Q: The target is an antibiotic biosynthesis monooxygenase from Gammaproteobacteria, possibly one domain of it: MLTIMATLKVKPEYLSEYLLLAKELTRETFGKRKGCLAYSFLQQRDNPTQFVLYEQWDSQDTLNHHIQWLIEKLGPAKPDGFLPQKLMDMYQDGHVNYYRVME

The starting binder is a nanobody: EVQLQESGGGLVQAGGSLRLSCAASGRTSILDIVGWFRQAPGKEREFVAEIFLIGGSTYYADSVKGRFTISRDNAKNTVYLQMNSLKPEDTAVYYCAAAESAYSHDLYWGQGTQVTVSS

The two are predicted to dock like this:
Amino acid sequence: MLTIMATLKVKPEYLSEYLLLAKELTRETFGKRKGCLAYSFLQQRDNPTQFVLYEQWDSQDTLNHHIQWLIEKLGPAKPDGFLPQKLMDMYQDGHVNYYRVME
Amino acid sequence: EVQLQESGGGLVQAGGSLRLSCAASGRTSILDIVGWFRQAPGKEREFVAEIFLIGGSTYYADSVKGRFTISRDNAKNTVYLQMNSLKPEDTAVYYCAAAESAYSHDLYWGQGTQVTVSS
């Protein structure tokens, strides 16, 4: 099981579009994508461009298939990146941390 | 840091095959994804193929799907691009690139290797 926190800073000019996309991705991922155990976009209360995407996947393989599906859904990768240009253009910055759930 | 070194480029006739190698050195344990990009003269650089180093999932640009295969040898910290059924339009400088995450804005880049496909 993978537990992931993606800390994401959205460019202010893309905030409204990003909110709509985040709702759409949540609706299409949680309860629908194979192996997805959790999928939530969390907006910081006092800093509206700062987000955390909280994800849990039952394996690395199911996470990797979900990332591939994102590329197919959102269009081609940037010339110098691994994620869709549409998505990467909305972010000012991003970082991913993996966690172990304490029993 | 991470350093990437491509090799295996060269001149080949249309219909032929080449295998490119991307050897990674330095702090390679931080990498999650490696890919190949290419740039033809007068064109923008374009994505070719990628592989996730954990799990081994792959993705290909439509223009190379079915002809190119990306693979890895984790023991050698090397990623390969097997290019079959080469066409003149595959002529480009091929770059290896790597990142700590698919979400990364900053990639580590190799110097590039020339592939020339003659008709």

How does it sit on the target?

A: It has no reliably predicted position. All structures and binding changes here are computed rather than measured. Numbering runs sequentially along each chain, not by an antibody scheme.

Q: Does the G35L, A97L, L107H variant hold the target more tightly?

A: Seemingly not; its predicted grip loosens. The binder gains bulk at Gly35 in CDR1 and Ala97 in CDR3, while Leu107 becomes more polar. Neither design has a settled pose, so contacts cannot explain the decline.

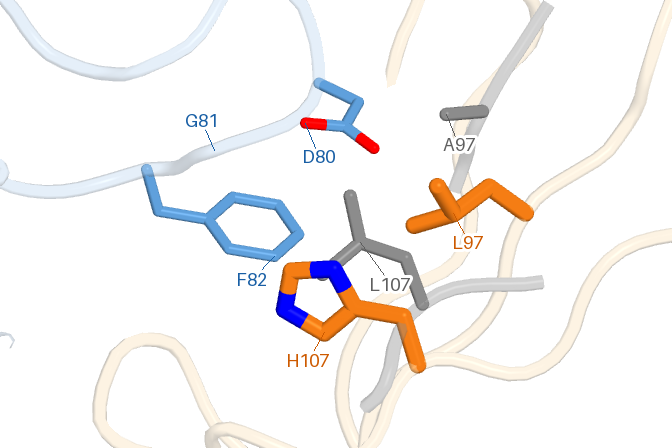
L107H and A97L near target Asp80, Gly81 and Phe82, with old side chains gray, new ones orange and target residues blue. Each close-up shows one of several predicted models, with close polar atoms joined by dashes; a bond that most other predictions lack is treated as absent in the text.

Q: Do G35I and Y103V reduce binding?

A: Yes, predicted binding falls. A branched side chain replaces glycine in CDR1, and CDR3 loses an aromatic ring. Placement stays uncertain, and the two effects cannot be separated.

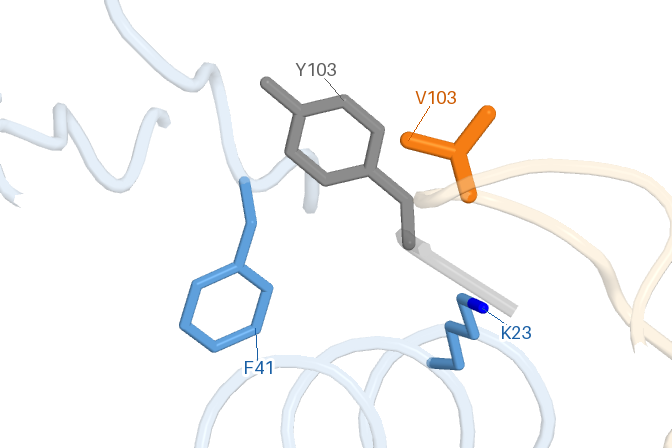
Y103V near target Lys23 and Phe41, with the old binder laid onto the new pose.

Q: Is G35L alone a stronger binder than the baseline, or a weaker one?

A: A weaker one, by prediction, and still without a clear pose. Leucine is unfavorable here by itself, perhaps because the site has little room for a side chain.

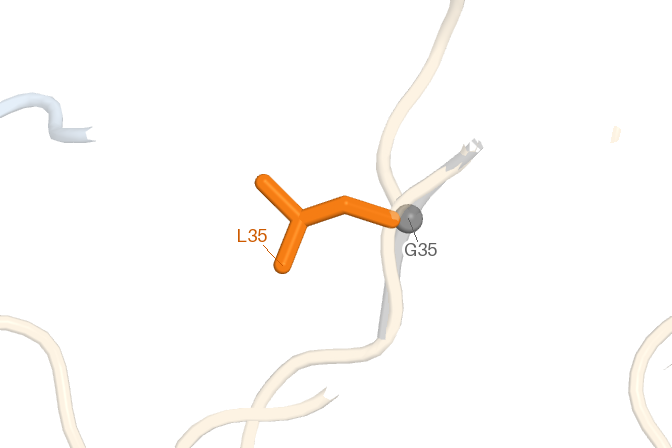
G35L, with the old binder laid onto the new pose and no target residue close enough to draw.

Q: Would Y59D with L107F bind any differently?

A: Yes, more weakly in the model. CDR2 trades a ring for a negative charge, and CDR3 gains a ring. There are no dependable contacts to interpret, and the starting design remains the baseline.

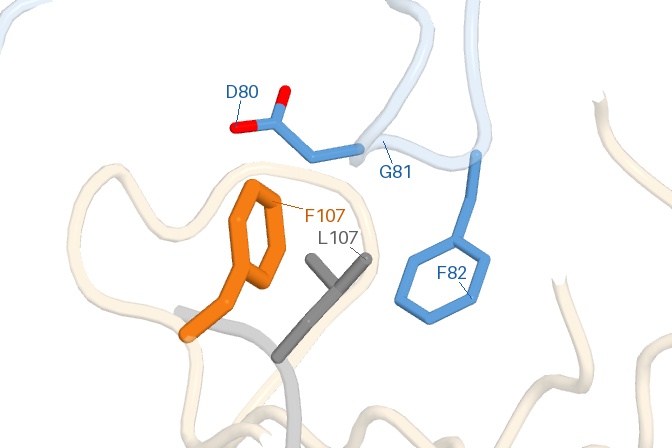
L107F near target Asp80, Gly81 and Phe82.

Q: Should I expect I54R to boost binding?

A: Yes, a boost is predicted. The binder now takes a definite pose, with Arg54 in CDR2 lying against target Tyr98. Arginine's long chain and flat, charged tip suit an aromatic face, which may help fix the orientation. I54R joins the baseline.

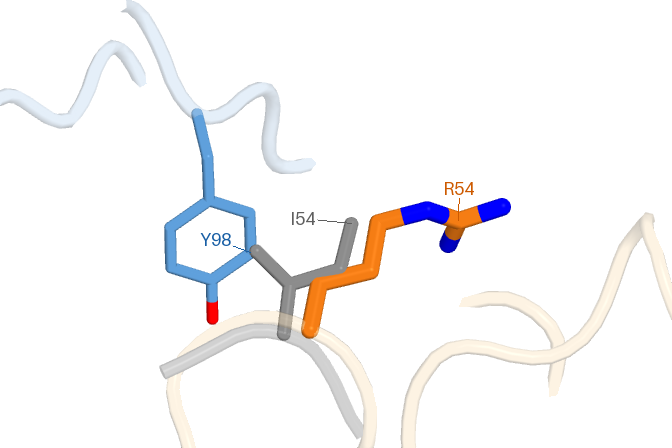
I54R beside target Tyr98, with the old binder laid onto the new pose.

Q: Do H105M and L107R push affinity up or down?

A: Far down, the model predicts. In the baseline, binder His105 rests on target Met88 and hydrogen-bonds to the backbone of target Tyr91, while binder Leu107 meets target Phe82. The variant loses its defined pose. Methionine cannot reproduce that hydrogen bond, and arginine brings charge to a hydrophobic contact; either could be responsible.

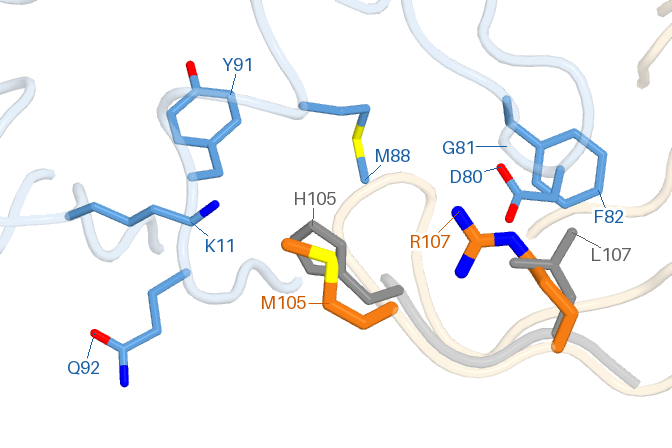
H105M and L107R overlaid on the baseline pose, near target Phe82, Met88 and Tyr91.

Q: Does the G35K, T58I variant hold on more tightly?

A: Seemingly not; its modelled hold weakens. Binder Lys35 presses on target Phe82, which glycine only grazes, while Ile58 in CDR2 loses threonine's faint touch on target Asn64. Binder Ser57 and Ser101 gain packing on target Gln60 and Val96, respectively. However, framework Phe37 shifts from target Pro79 and Phe82 to Asp80, and framework Arg45 loses its hydrogen bond to the Pro79 backbone. That disruption may outweigh the gains.

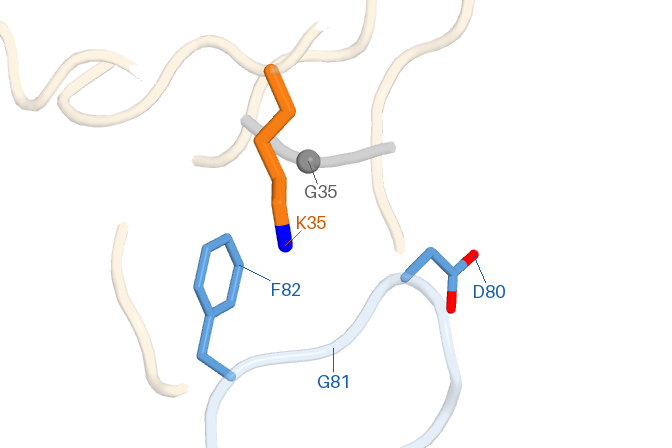
G35K near target Asp80, Gly81 and Phe82.

Q: Do D32Y and R54K reduce binding?

A: Yes, they are predicted to, and the pose becomes uncertain. Binder Asp32 in CDR1 only brushes target Val96 and Tyr98. Lysine keeps the charge of binder Arg54 but lacks its flat tip, which may matter against Tyr98, though the bulky new tyrosine could also be at fault.

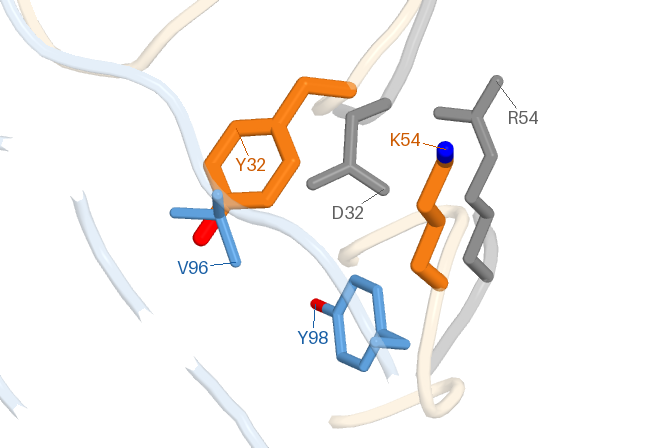
D32Y and R54K overlaid on the baseline pose, near target Val96 and Tyr98.

Q: Which better describes G35Y, stronger or weaker than the baseline?

A: Much weaker, by prediction. Binder Gly35 lies just within reach of target Phe82, and tyrosine there leaves no settled pose. The ring plausibly crowds the space where Phe82 meets the binder's framework.

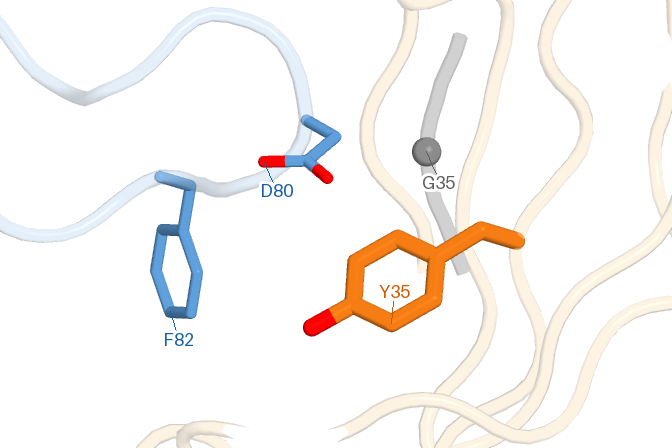
G35Y near target Asp80 and Phe82.

Q: Would D32E with R54I change binding?

A: Yes, it is expected to weaken. The binder's acidic side chain lengthens beside target Val96 and Tyr98, and its Arg54 reverts to isoleucine. The pose is unresolved again, consistent with arginine helping to anchor it on Tyr98, although D32E may contribute.

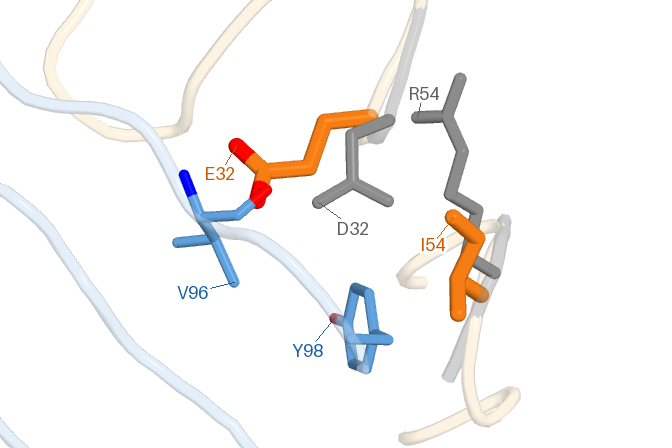
D32E and R54I overlaid on the baseline pose, near target Val96 and Tyr98.

Q: Should I expect a boost from F52W and S57G?

A: Yes, the prediction improves. In CDR2, Phe52 scarcely reaches target Tyr98, whereas Trp52 packs against target Val96, a contact binder Tyr103 gives up. Binder Ser57 hydrogen-bonds to target Gln60 and Asn64, which glycine only skims. The larger ring may more than repay those lost bonds, but neither mutation is tested alone. Both are carried forward.

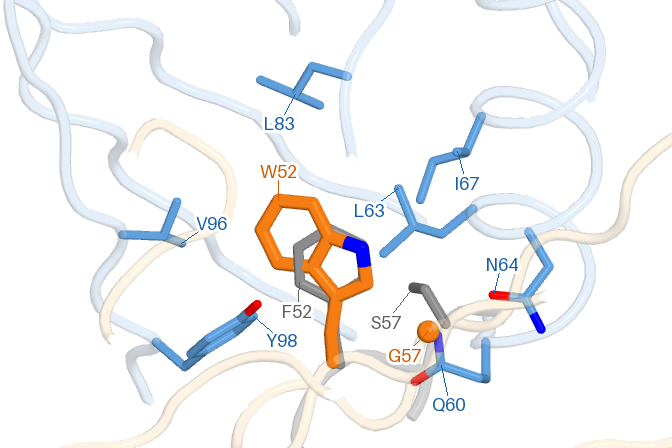
S57G and F52W near target Gln60, Asn64, Val96 and Tyr98.

Q: Which way do A102N and S104Y push affinity?

A: Sharply down in the model, with no reliable pose left. Binder Ala102 sits against target Leu83, and binder Ser104 lightly touches target Met88. Both replacements are larger, and asparagine puts a polar group by a hydrophobic residue, so CDR3 may no longer fit.

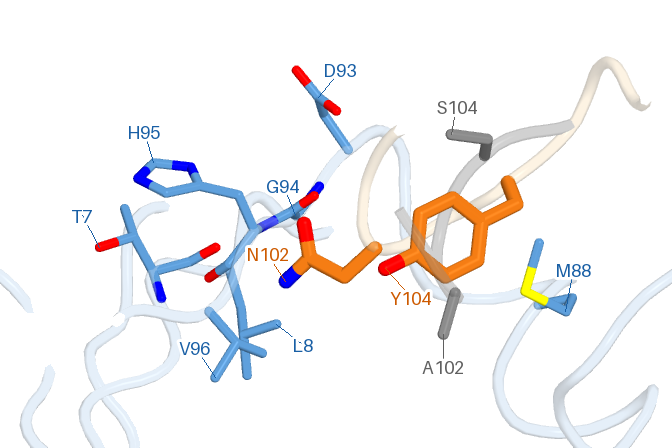
S104Y and A102N overlaid on the baseline pose, near target Leu8, Met88, Gly94 and Val96.

Q: Does the G56L, S101E, Y103A variant grip more tightly?

A: Seemingly not; its computed grip slackens. Binder Tyr103 nestles among target Leu8, Leu83, Tyr91 and Gly94; alanine meets Tyr91 and Asp93 but neither leucine. Binder Glu101 loses serine's hydrogen bond to the Gly94 backbone, and binder Glu44, Ala102 and Trp109 lose packing on target Pro79, Leu83 and Asp80, respectively.

In return, binder Leu56 reaches target Leu63 and Tyr98, where glycine only grazes Gln60. Binder Trp52 gains target Leu83, and binder Ala102 and Ala103 form backbone hydrogen bonds with Gly94. These gains apparently fall short, perhaps because the ring's hydrophobic pocket is left unfilled.

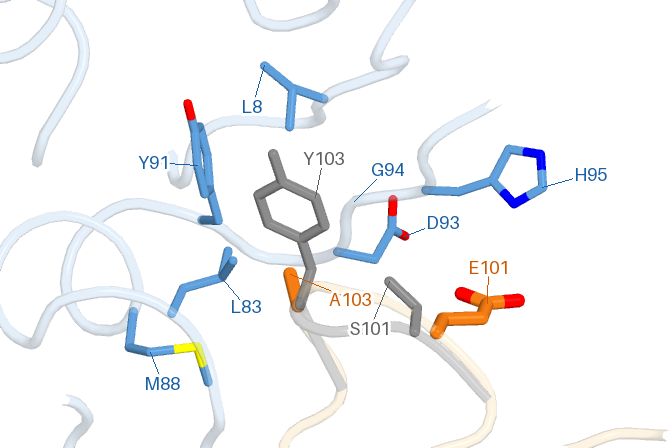
Y103A and S101E near target Leu8, Leu83, Tyr91, Asp93 and Gly94.

Q: Do G55E, G57F and Y103F reduce binding?

A: No, they greatly increase predicted binding. Both CDR2 glycines make only glancing contact. Binder Glu55 now packs against target Gln60 and Tyr98, hydrogen-bonds to Tyr98, and makes a backbone hydrogen bond to target Asn64. Binder Phe57 lies along a target helix at Asn64, Ile67, Gln68 and Ile71. Binder Phe103 keeps tyrosine's partners and adds target Val96.

Binder Trp52 also gains target Ile67 and Leu83, while binder Glu44, Phe47 and Tyr59 release target Pro79, Ala77 and Ile67, respectively. Covering the helix and removing a hydroxyl from a greasy pocket could both help, though no mutation can be credited alone. All three enter the baseline.

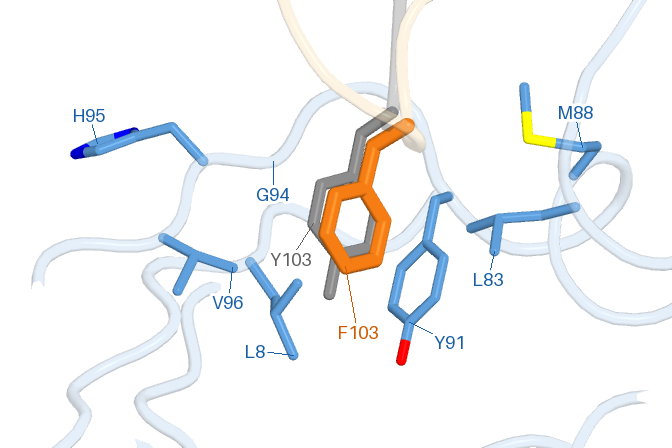
Y103F among target Leu8, Leu83, Tyr91, Gly94 and Val96.

Q: Is the V34P, F103L variant stronger or weaker?

A: Far weaker, as modelled, and its placement is uncertain. Binder Val34 hardly touches target Phe82, but proline could distort the binder's backbone. Leucine may also fill the pocket around target Leu8 and Leu83 less fully than phenylalanine.

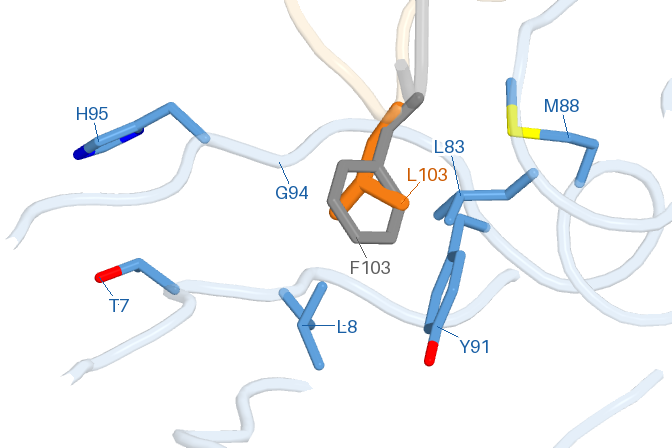
F103L near target Leu8, Leu83, Tyr91 and Gly94.

Q: Would F103M alone bind any differently?

A: Yes, much more weakly by prediction, with no clear pose. This isolates binder Phe103. Methionine is hydrophobic too, so the pocket lined by target Leu8, Leu83, Tyr91, Gly94 and Val96 seems to prefer a flat, rigid ring to a flexible chain.

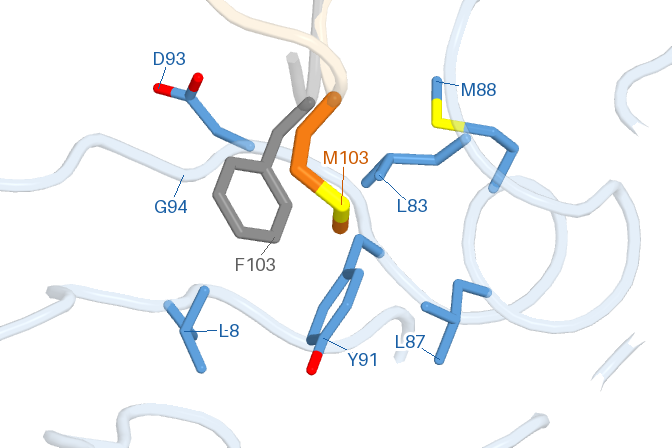
F103M overlaid on the baseline pose, near target Leu8, Leu83, Tyr91 and Gly94.

Q: Should I expect F57S to boost binding?

A: No, expect a steep decline and an undefined pose. Serine is too small to cover target Ile67 and Ile71 as binder Phe57 does. Earlier baselines hold a pose with serine here, so reliance on the ring probably depends on the surrounding mutations.

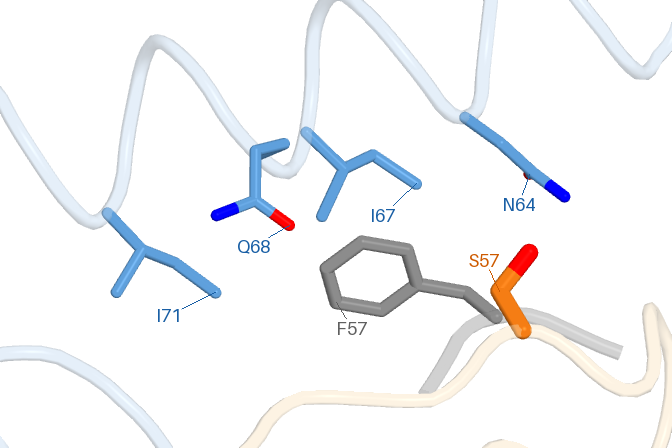
F57S overlaid on the baseline pose, near target Asn64, Ile67, Gln68 and Ile71.

Q: In your view, do Y59K, A102T and F103W move affinity up or down?

A: Far down, in the prediction, and the pose no longer resolves. The binder loses the Tyr59 ring against target Gln68 and Ile71, enlarges Ala102 beside target Leu83, and may overfill the Phe103 pocket. Any of these could account for it.

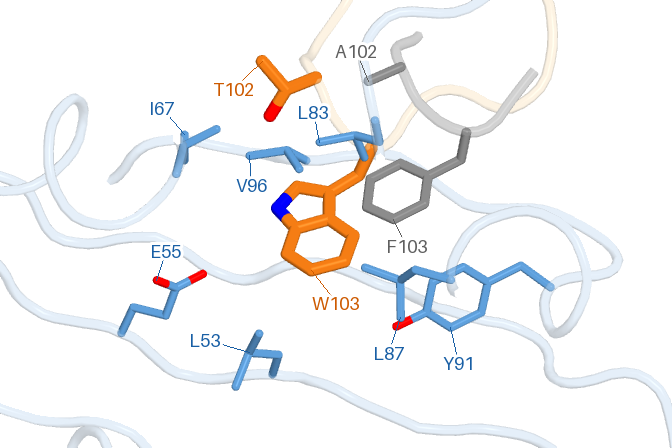
F103W and A102T near target Ile67, Leu83, Tyr91 and Val96.

Q: Which design comes out best overall?

A: The one carrying F52W, I54R, G55E, S57F and Y103F, which has a confidently modelled interface and is predicted to bind far better than the start: EVQLQESGGGLVQAGGSLRLSCAASGRTSILDIVGWFRQAPGKEREFVAEIWLREGFTYYADSVKGRFTISRDNAKNTVYLQMNSLKPEDTAVYYCAAAESAFSHDLYWGQGTQVTVSS

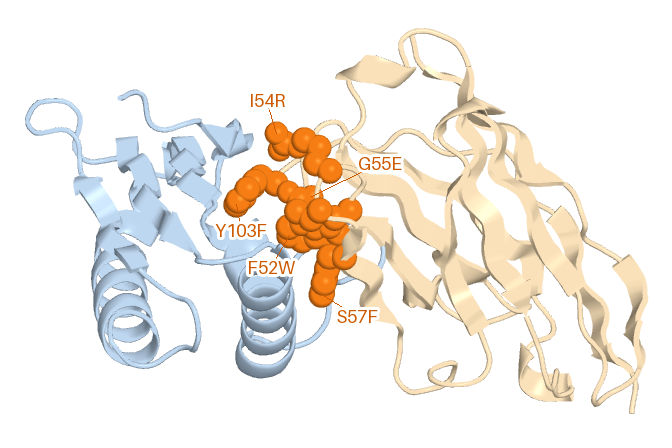
The final complex, with the target pale blue, the binder pale orange and side chains that differ from the start as orange spheres.

Q: What does this target want from a binder?

A: The predictions favor aromatic packing supported by hydrogen bonds. The clearest cases are binder Phe103 in the pocket around target Leu8, Leu83 and Tyr91, binder Phe57 along the helix bearing target Ile67 and Ile71, and binder Arg54 against target Tyr98. The binder's Trp52 and Tyr59 extend the aromatic surface, its Glu55, Ser101 and His105 supply hydrogen bonds, and its Phe37 and Leu107 give target Phe82 hydrophobic partners, though their separate contributions are untested.

The predictions also favor keeping binder Gly35, since every variant replacing it fares worse, and more tentatively a small Ala102. They argue against swapping Phe103 for a nonaromatic side chain or shrinking Phe57 to a small polar one.